The surface this antibody Fv covers is a mostly helical patch of the tail fiber assembly protein from a lambdoid prophage of Enterobacteriaceae. It includes a helix bearing exposed leucines, the loop after it, the start of the next helix and the C-terminal tip.

Target sequence: MPAVEAAEAQRQSLIDAAMASISLIQLKLQAGRKLTQAETTRLNAVLDYIDAVTATDTSTAPDVIWPELPEA

Starting Fv: VH: QVELVQSGAEVKKPGESLKISCKGSGYTFTDYLLGWVRQAPGKGLEWMGIILPKNGNTRYSPSFQGQVTISADKSISTAYLQWSSLKASDTAMYYCARVSGEYESIDFDYWGQGTLVTVSS VL: DIALTQPASVSGSPGQSITISCTGTSSDGGRFFYISWYQQHPGKAPKLMIYEDSKRPSGVSNRFSGSKSGNTASLTISGLQAEDEADYYCSSFEIIKSIEVFGGGTKLTVL

Predicted starting complex, target first:
Amino acid sequence: MPAVEAAEAQRQSLIDAAMASISLIQLKLQAGRKLTQAETTRLNAVLDYIDAVTATDTSTAPDVIWPELPEA
Amino acid sequence: QVELVQSGAEVKKPGESLKISCKGSGYTFTDYLLGWVRQAPGKGLEWMGIILPKNGNTRYSPSFQGQVTISADKSISTAYLQWSSLKASDTAMYYCARVSGEYESIDFDYWGQGTLVTVSS
Amino acid sequence: DIALTQPASVSGSPGQSITISCTGTSSDGGRFFYISWYQQHPGKAPKLMIYEDSKRPSGVSNRFSGSKSGNTASLTISGLQAEDEADYYCSSFEIIKSIEVFGGGTKLTVL
């Protein structure tokens, strides 16, 4: 089970980093601000990535294939 | 009229704690993001982070993450910047500034007068 | 790395026009979207002069204008006056890292 535990930790690390990368955009939304088109595109790309990472099957550890976060 | 009034200048020694304040008036304090900006003597402006007083959520600059704490007490329309252990390199002018609610970008439309913090042995 | 690069200083004579540049770079391919400009007189807090590349807040003289082409924004001050002598900072949001960045600042001297 160590390989599966390591993969689950990697999943959480990927999600945490992705969330941090949009945290200021999220603060703007929480303040009721409009996003620019570029910010909306970035937010949706990161959210789609998080969904893909969440859905990734870790039962195949250590041979897990993680989605990649698109660059802007 | 929008006003941000900061606490007075501080002279401290290394290792001491400090909490400085920024009180907002003339607007709905909880509806606007509020940022902290540092300016070391003779240097430029540095963004430290931002807070939404409505819920207390923050985003720190990576350079300042873990170095300071940004907080707010919305019941008294006041934001805070806090150090648990000051260093000589913390000597600077510290500004609070409100983010405009009217623009798509992050723009600081109103600024406090600044709080000079001097840390020396 | 992420930077907004400004010249260290510019100068002009009263009545002339001057331009201050601000060029964005990001080592991770990030983008700076809207550029803002702040004026800071000695001992005073900064004042927002330009937002969203070229727009002026209420109460800012139309002598101040902003523009952007590619990765370089410009602040132009026409009809230069002694009171325009100050430090000027550009700023922008870097989308990939989700941070606000200030330029290094430009000292404007009015001769």

Every structure and binding effect here was computed rather than measured. Binder residues carry H: or L: for the heavy or light chain, target residues have no prefix, and numbering is sequential along each chain. Each round mutated the template, meaning the best design so far.

Round 1 tried H:N57L, replacing a CDR-H2 asparagine that hydrogen-bonded to Gln30. For this variant, we'd expect weaker binding than the template's. No reliable pose emerged, but leucine cannot make that side-chain bond, which probably explains the loss. The template stayed.

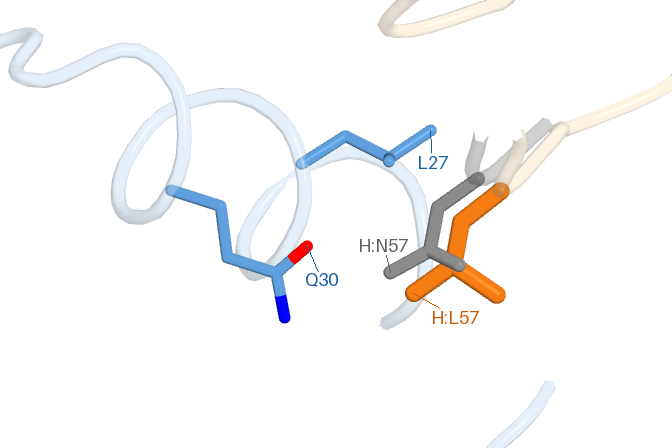
H:N57L beside Leu27 and Gln30, with the old side chain gray, the new one orange and target residues blue. The close-ups each come from a single predicted structure, whose polar contacts are dashed; a bond that most other predictions lack is treated as absent in the text.

Round 2 paired H:L52M with L:I96T. H:Leu52 in CDR-H2 had rested against Gln30 and Ala31, and L:Ile96 in CDR-L3 against Arg42 and Ala72. Predicted engagement waned, and the pair was dropped. The complex was too uncertain to inspect, though either a more flexible methionine or a smaller, polar threonine could have loosened the packing.

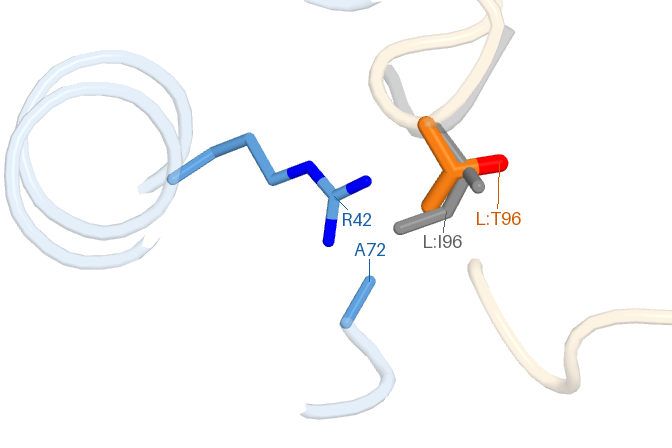
L:I96T with Arg42 and Ala72.

Round 3 combined H:L52W, at the same contact with Gln30 and Ala31, and L:R31H, where a CDR-L1 arginine grazed Ala72. Interaction was predicted to be strongly disfavoured, so neither was kept. There was no trustworthy pose. Tryptophan may be too bulky so close to the helix, but its effect was not isolated.

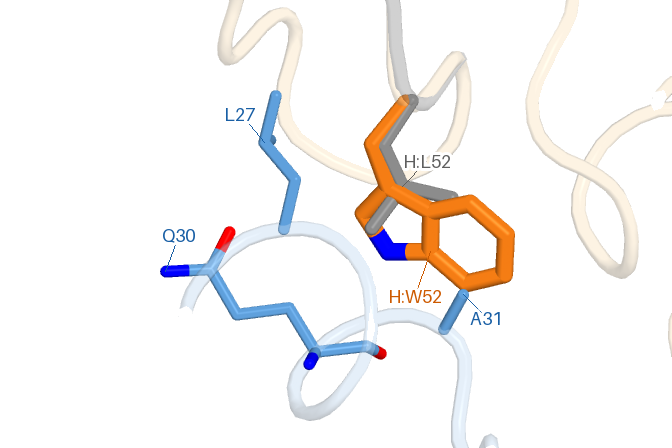
H:L52W laid onto the template's pose, with Leu27, Gln30 and Ala31.

Round 4 made H:T58F, at a CDR-H2 threonine that only brushed Leu27. The prediction classed it as affinity-neutral, and the template stood. Phenylalanine hardly reached Leu27 either, although L:Ser98 picked up a contact with Ile22. This position seems too peripheral for extra bulk to matter.

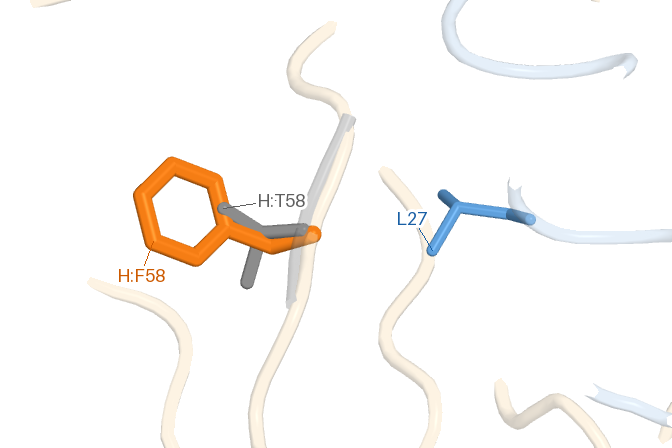
H:T58F near Leu27.

Round 5 brought H:V99L and L:S98A. H:Val99 in CDR-H3 had skimmed Arg33, while L:Ser98 in CDR-L3 lay against Ser21 and hydrogen-bonded to the backbone of Ser21 and Leu24. Engagement likely faded sharply, according to the prediction, and both were discarded. The variant could not be placed with confidence. Loss of the serine hydroxyl is a plausible cause, though the leucine may have contributed.

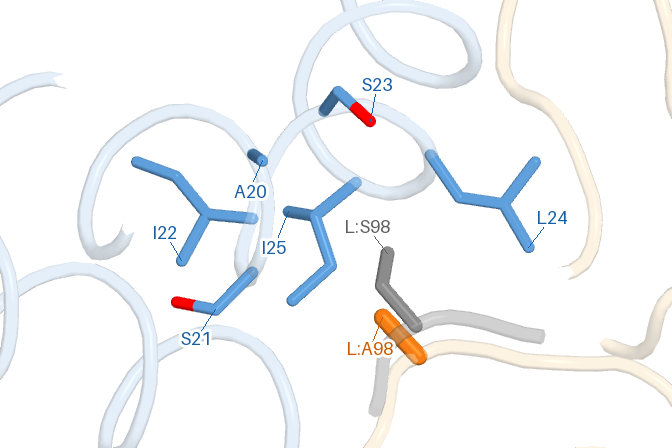
L:S98A beside the target stretch from Ala20 to Ile25.

Round 6 tested H:G101S, at a CDR-H3 glycine in marginal contact with Arg33. We'd expect binding on par with the template's, so the glycine stayed. Serine was just as marginal, apparently adding little of its own. Elsewhere, H:Glu104 gained packing against Thr36 and H:Leu33 lost its contact with Lys28.

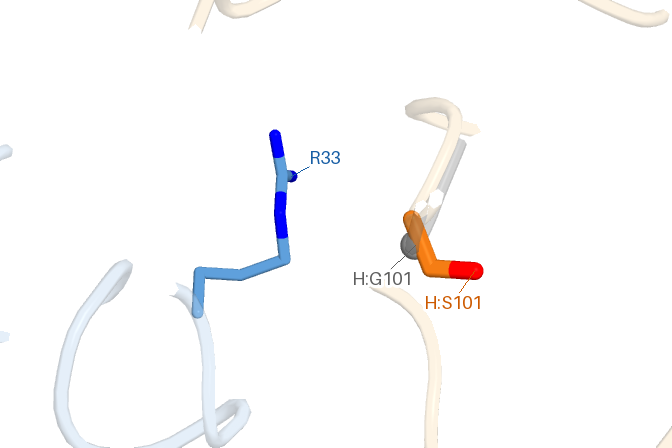
H:G101S near Arg33.

Round 7 joined H:Y103N and L:F93Q. H:Tyr103 in CDR-H3 had bonded to Arg33 through its backbone, and L:Phe93 in CDR-L3 had sat against Leu24, Ile25 and Glu39. Modelled engagement intensified, and this variant became the template.

H:Asn103 kept the backbone bond, while L:Gln93 still touched Leu24 and now hydrogen-bonded to Glu39. H:Arg59 lost its contacts with Ala20 and Leu24. An amide plausibly suits a neighbouring carboxylate better than a phenyl ring does, but the gain belongs to the pair.

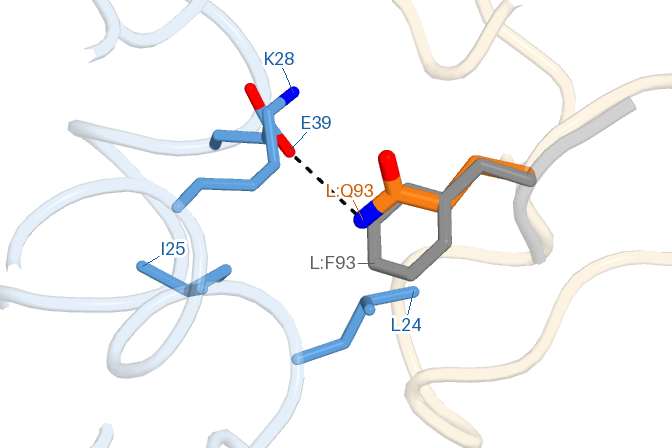
L:F93Q among Leu24, Ile25, Lys28 and Glu39.

Round 8 introduced L:R31S and L:Q93K. L:Arg31 had no stable target contact by then, whereas L:Gln93 met both Leu24 and Glu39. Interaction was computed to be heavily disfavoured, and the template was retained. No dependable pose was available to explain it. Lysine might look like a partner for Glu39, but nearby Lys28 could repel it, and a cost from L:R31S cannot be excluded.

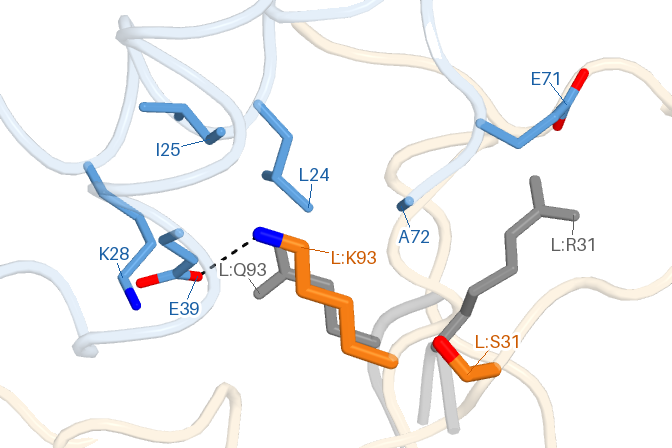
L:Q93K and L:R31S with Leu24, Ile25, Lys28, Glu39, Glu71 and Ala72.

Round 9 made H:N55P and H:R59V in CDR-H2, where the old residues hydrogen-bonded to Gln30 and Ser23, respectively. The pair was classed as neutral for predicted affinity and was not carried forward. Proline made no lasting contact, while valine lay against Ser23, Leu24 and Leu27. H:Leu52 gained Leu27, but H:Ile50 lost Leu24 and H:Lys54 lost its bond to the Gln30 backbone. New packing may have offset the missing hydrogen bonds.

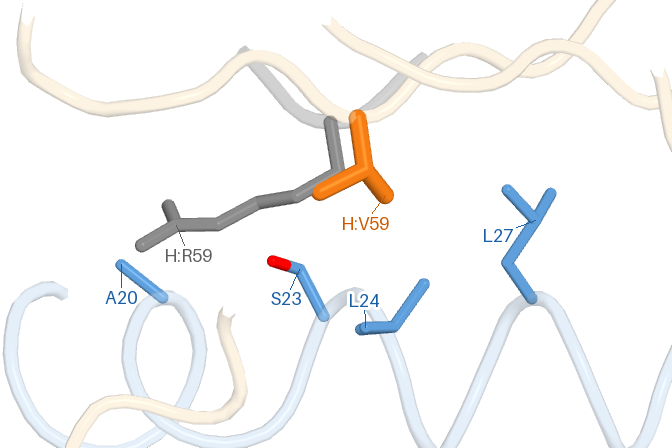
H:R59V with Ala20, Ser23, Leu24 and Leu27.

Round 10 tried H:K54R and H:R59F, replacing residues bonded to the Gln30 backbone and to Ser23, respectively. Engagement likely remained steady in the model, leaving the template in place. H:Arg54 preserved its bond, and H:Phe59 covered Ser23 and Leu24. L:Ser98 gained packing on Leu24, while H:Leu33, H:Ile50 and L:Ile96 lost some of theirs. Again, nonpolar contact seemed able to stand in for the Ser23 bond.

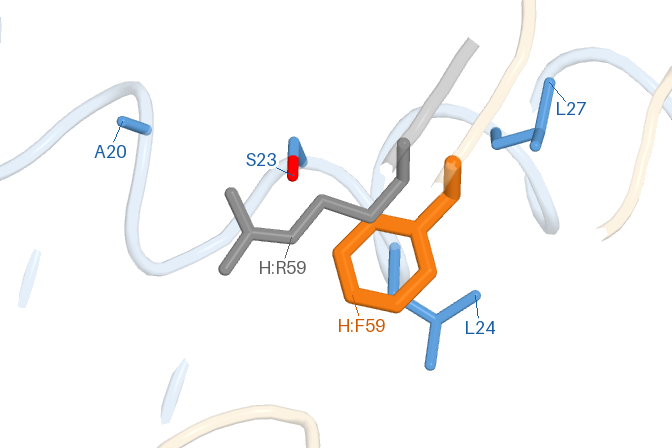
H:R59F with Ala20, Ser23, Leu24 and Leu27.

Round 11 combined H:K54L and L:S98F. Both old residues had hydrogen-bonded to target backbone, H:Lys54 at Gln30 and L:Ser98 at Ser21 and Leu24. We'd expect far weaker binding than the template's, and the variant was set aside. Its pose was unresolved. Neither new side chain can form those bonds, and the ring may also crowd the helix.

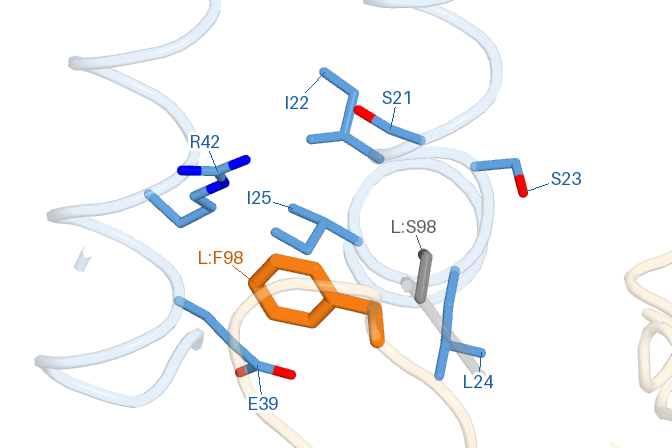
L:S98F with Ser21 through Ile25, Glu39 and Arg42.

Round 12 paired H:V99E with L:E100I. H:Val99 had only grazed Arg33, as L:Glu100 in CDR-L3 had Leu24. Predicted engagement intensified, making this the new template.

H:Glu99 formed a salt bridge with Arg33, which also gained bonds to the backbones of H:Asp31 and H:Gly101. L:Ile100 still scarcely reached Leu24. H:Arg59 regained Leu24 as H:Ile50 lost it, and H:Leu33 lost Lys28 and Ala31. Charge pairing, which leucine could not offer in round 5, is the likeliest reason for the gain, though removing a charge near Leu24 may also have helped.

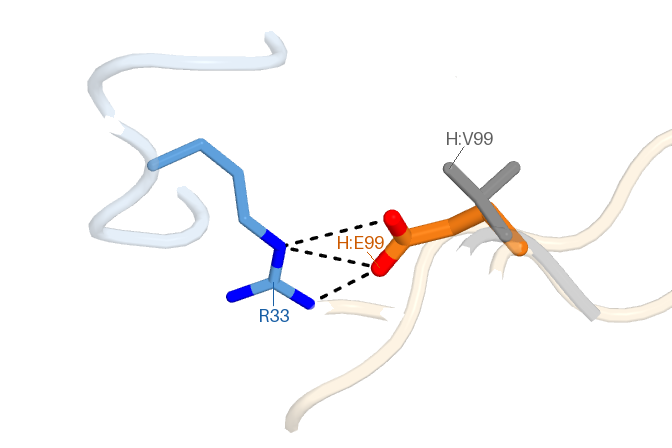
H:V99E beside Arg33.

Round 13 made L:F33D, at a CDR-L1 phenylalanine that by then leaned on Thr36. Interaction was predicted to be favoured, and the mutation joined the template. Aspartate kept the packing and added a hydrogen bond to Thr36. That bond apparently outweighed both the like charge of nearby Glu39 and the loss of the bond between H:Arg59 and Ser23.

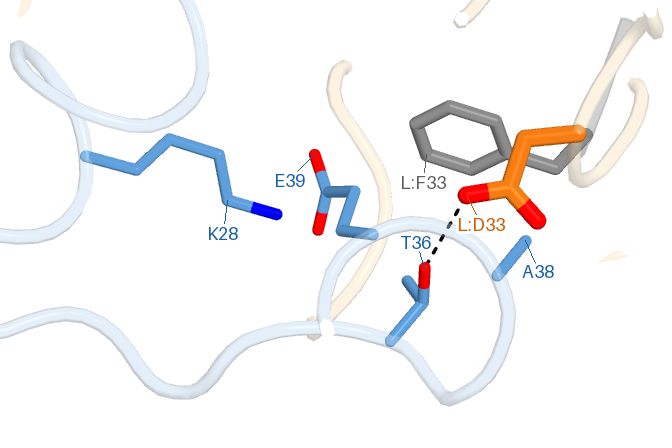
L:F33D with Lys28, Thr36, Ala38 and Glu39.

Round 14 tested H:G101E and L:I96K. The glycine's backbone had bonded to Arg33, and the isoleucine had touched Arg42, Glu71 and Ala72. The computed verdict was affinity-neutral, so neither was adopted. H:Glu101 now simply lay against Arg33, L:Lys96 formed a salt bridge with Glu71, and L:Ser98 reached Ile22. The new charge pair may only have repaid the contacts given up.

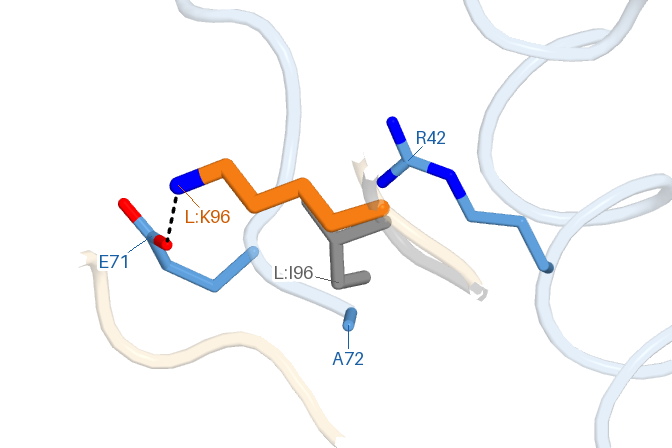
L:I96K with Arg42, Glu71 and Ala72.

Round 15 brought H:I106M, at a CDR-H3 residue packed against Leu24 and Lys28, and L:I96D, at the contact with Arg42, Glu71 and Ala72. Predicted engagement likely held steady, and the template was unchanged. Methionine kept the same partners, aspartate made a salt bridge with Arg42 and hydrogen bonds to Arg42 and Ala72, and L:Ser98 again touched Ile22. The added contacts don't explain the flat result, though polar bonds at an exposed edge must compete with water.

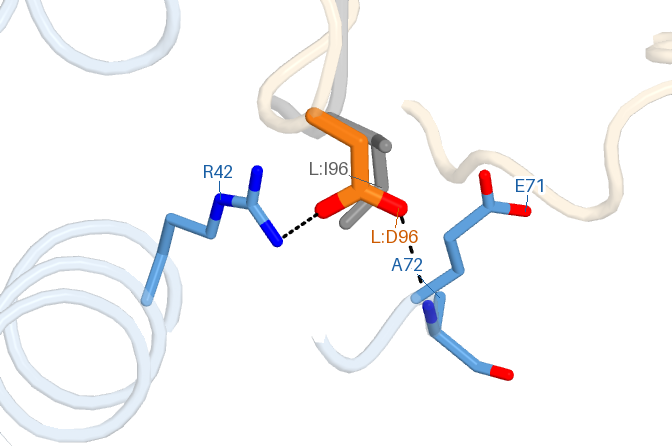
L:I96D with Arg42, Glu71 and Ala72.

The best design overall came from round 13 and was predicted to bind far better than the start. It carried H:V99E, H:Y103N, L:F33D, L:F93Q and L:E100I.

Final Fv: VH: QVELVQSGAEVKKPGESLKISCKGSGYTFTDYLLGWVRQAPGKGLEWMGIILPKNGNTRYSPSFQGQVTISADKSISTAYLQWSSLKASDTAMYYCARESGENESIDFDYWGQGTLVTVSS VL: DIALTQPASVSGSPGQSITISCTGTSSDGGRFDYISWYQQHPGKAPKLMIYEDSKRPSGVSNRFSGSKSGNTASLTISGLQAEDEADYYCSSQEIIKSIIVFGGGTKLTVL

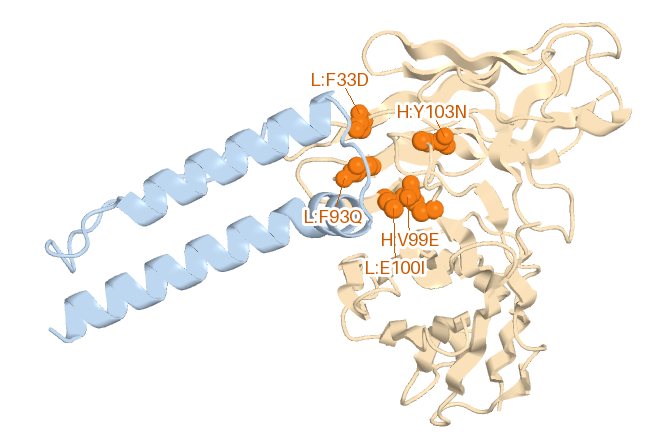
The whole final complex, with the target pale blue, the binder pale orange and side chains that differ from the start as orange spheres.

For this target, the predictions favour moderately sized hydrophobic side chains along the helix from Leu24 to Ala31, supplied by H:Leu33, H:Leu52 and H:Ile106, with framework H:Trp47 alongside. Around them they favour matched polar partners: an acid at H:99 for Arg33, a neutral amide at L:93 for Glu39, aspartate at L:33 for Thr36, asparagine at H:57 for Gln30, and a small hydroxyl at L:98 for the helix backbone. Of those, only H:57 and L:33 were tested alone.

Positions H:58, H:59 and H:101 appeared tolerant, and L:96 accepted either charge in paired mutations. The predictions argue against leucine at H:57 and, with the caution due to paired changes, against enlarging H:Leu52, putting lysine at L:93 or replacing L:Ser98 with a nonpolar residue.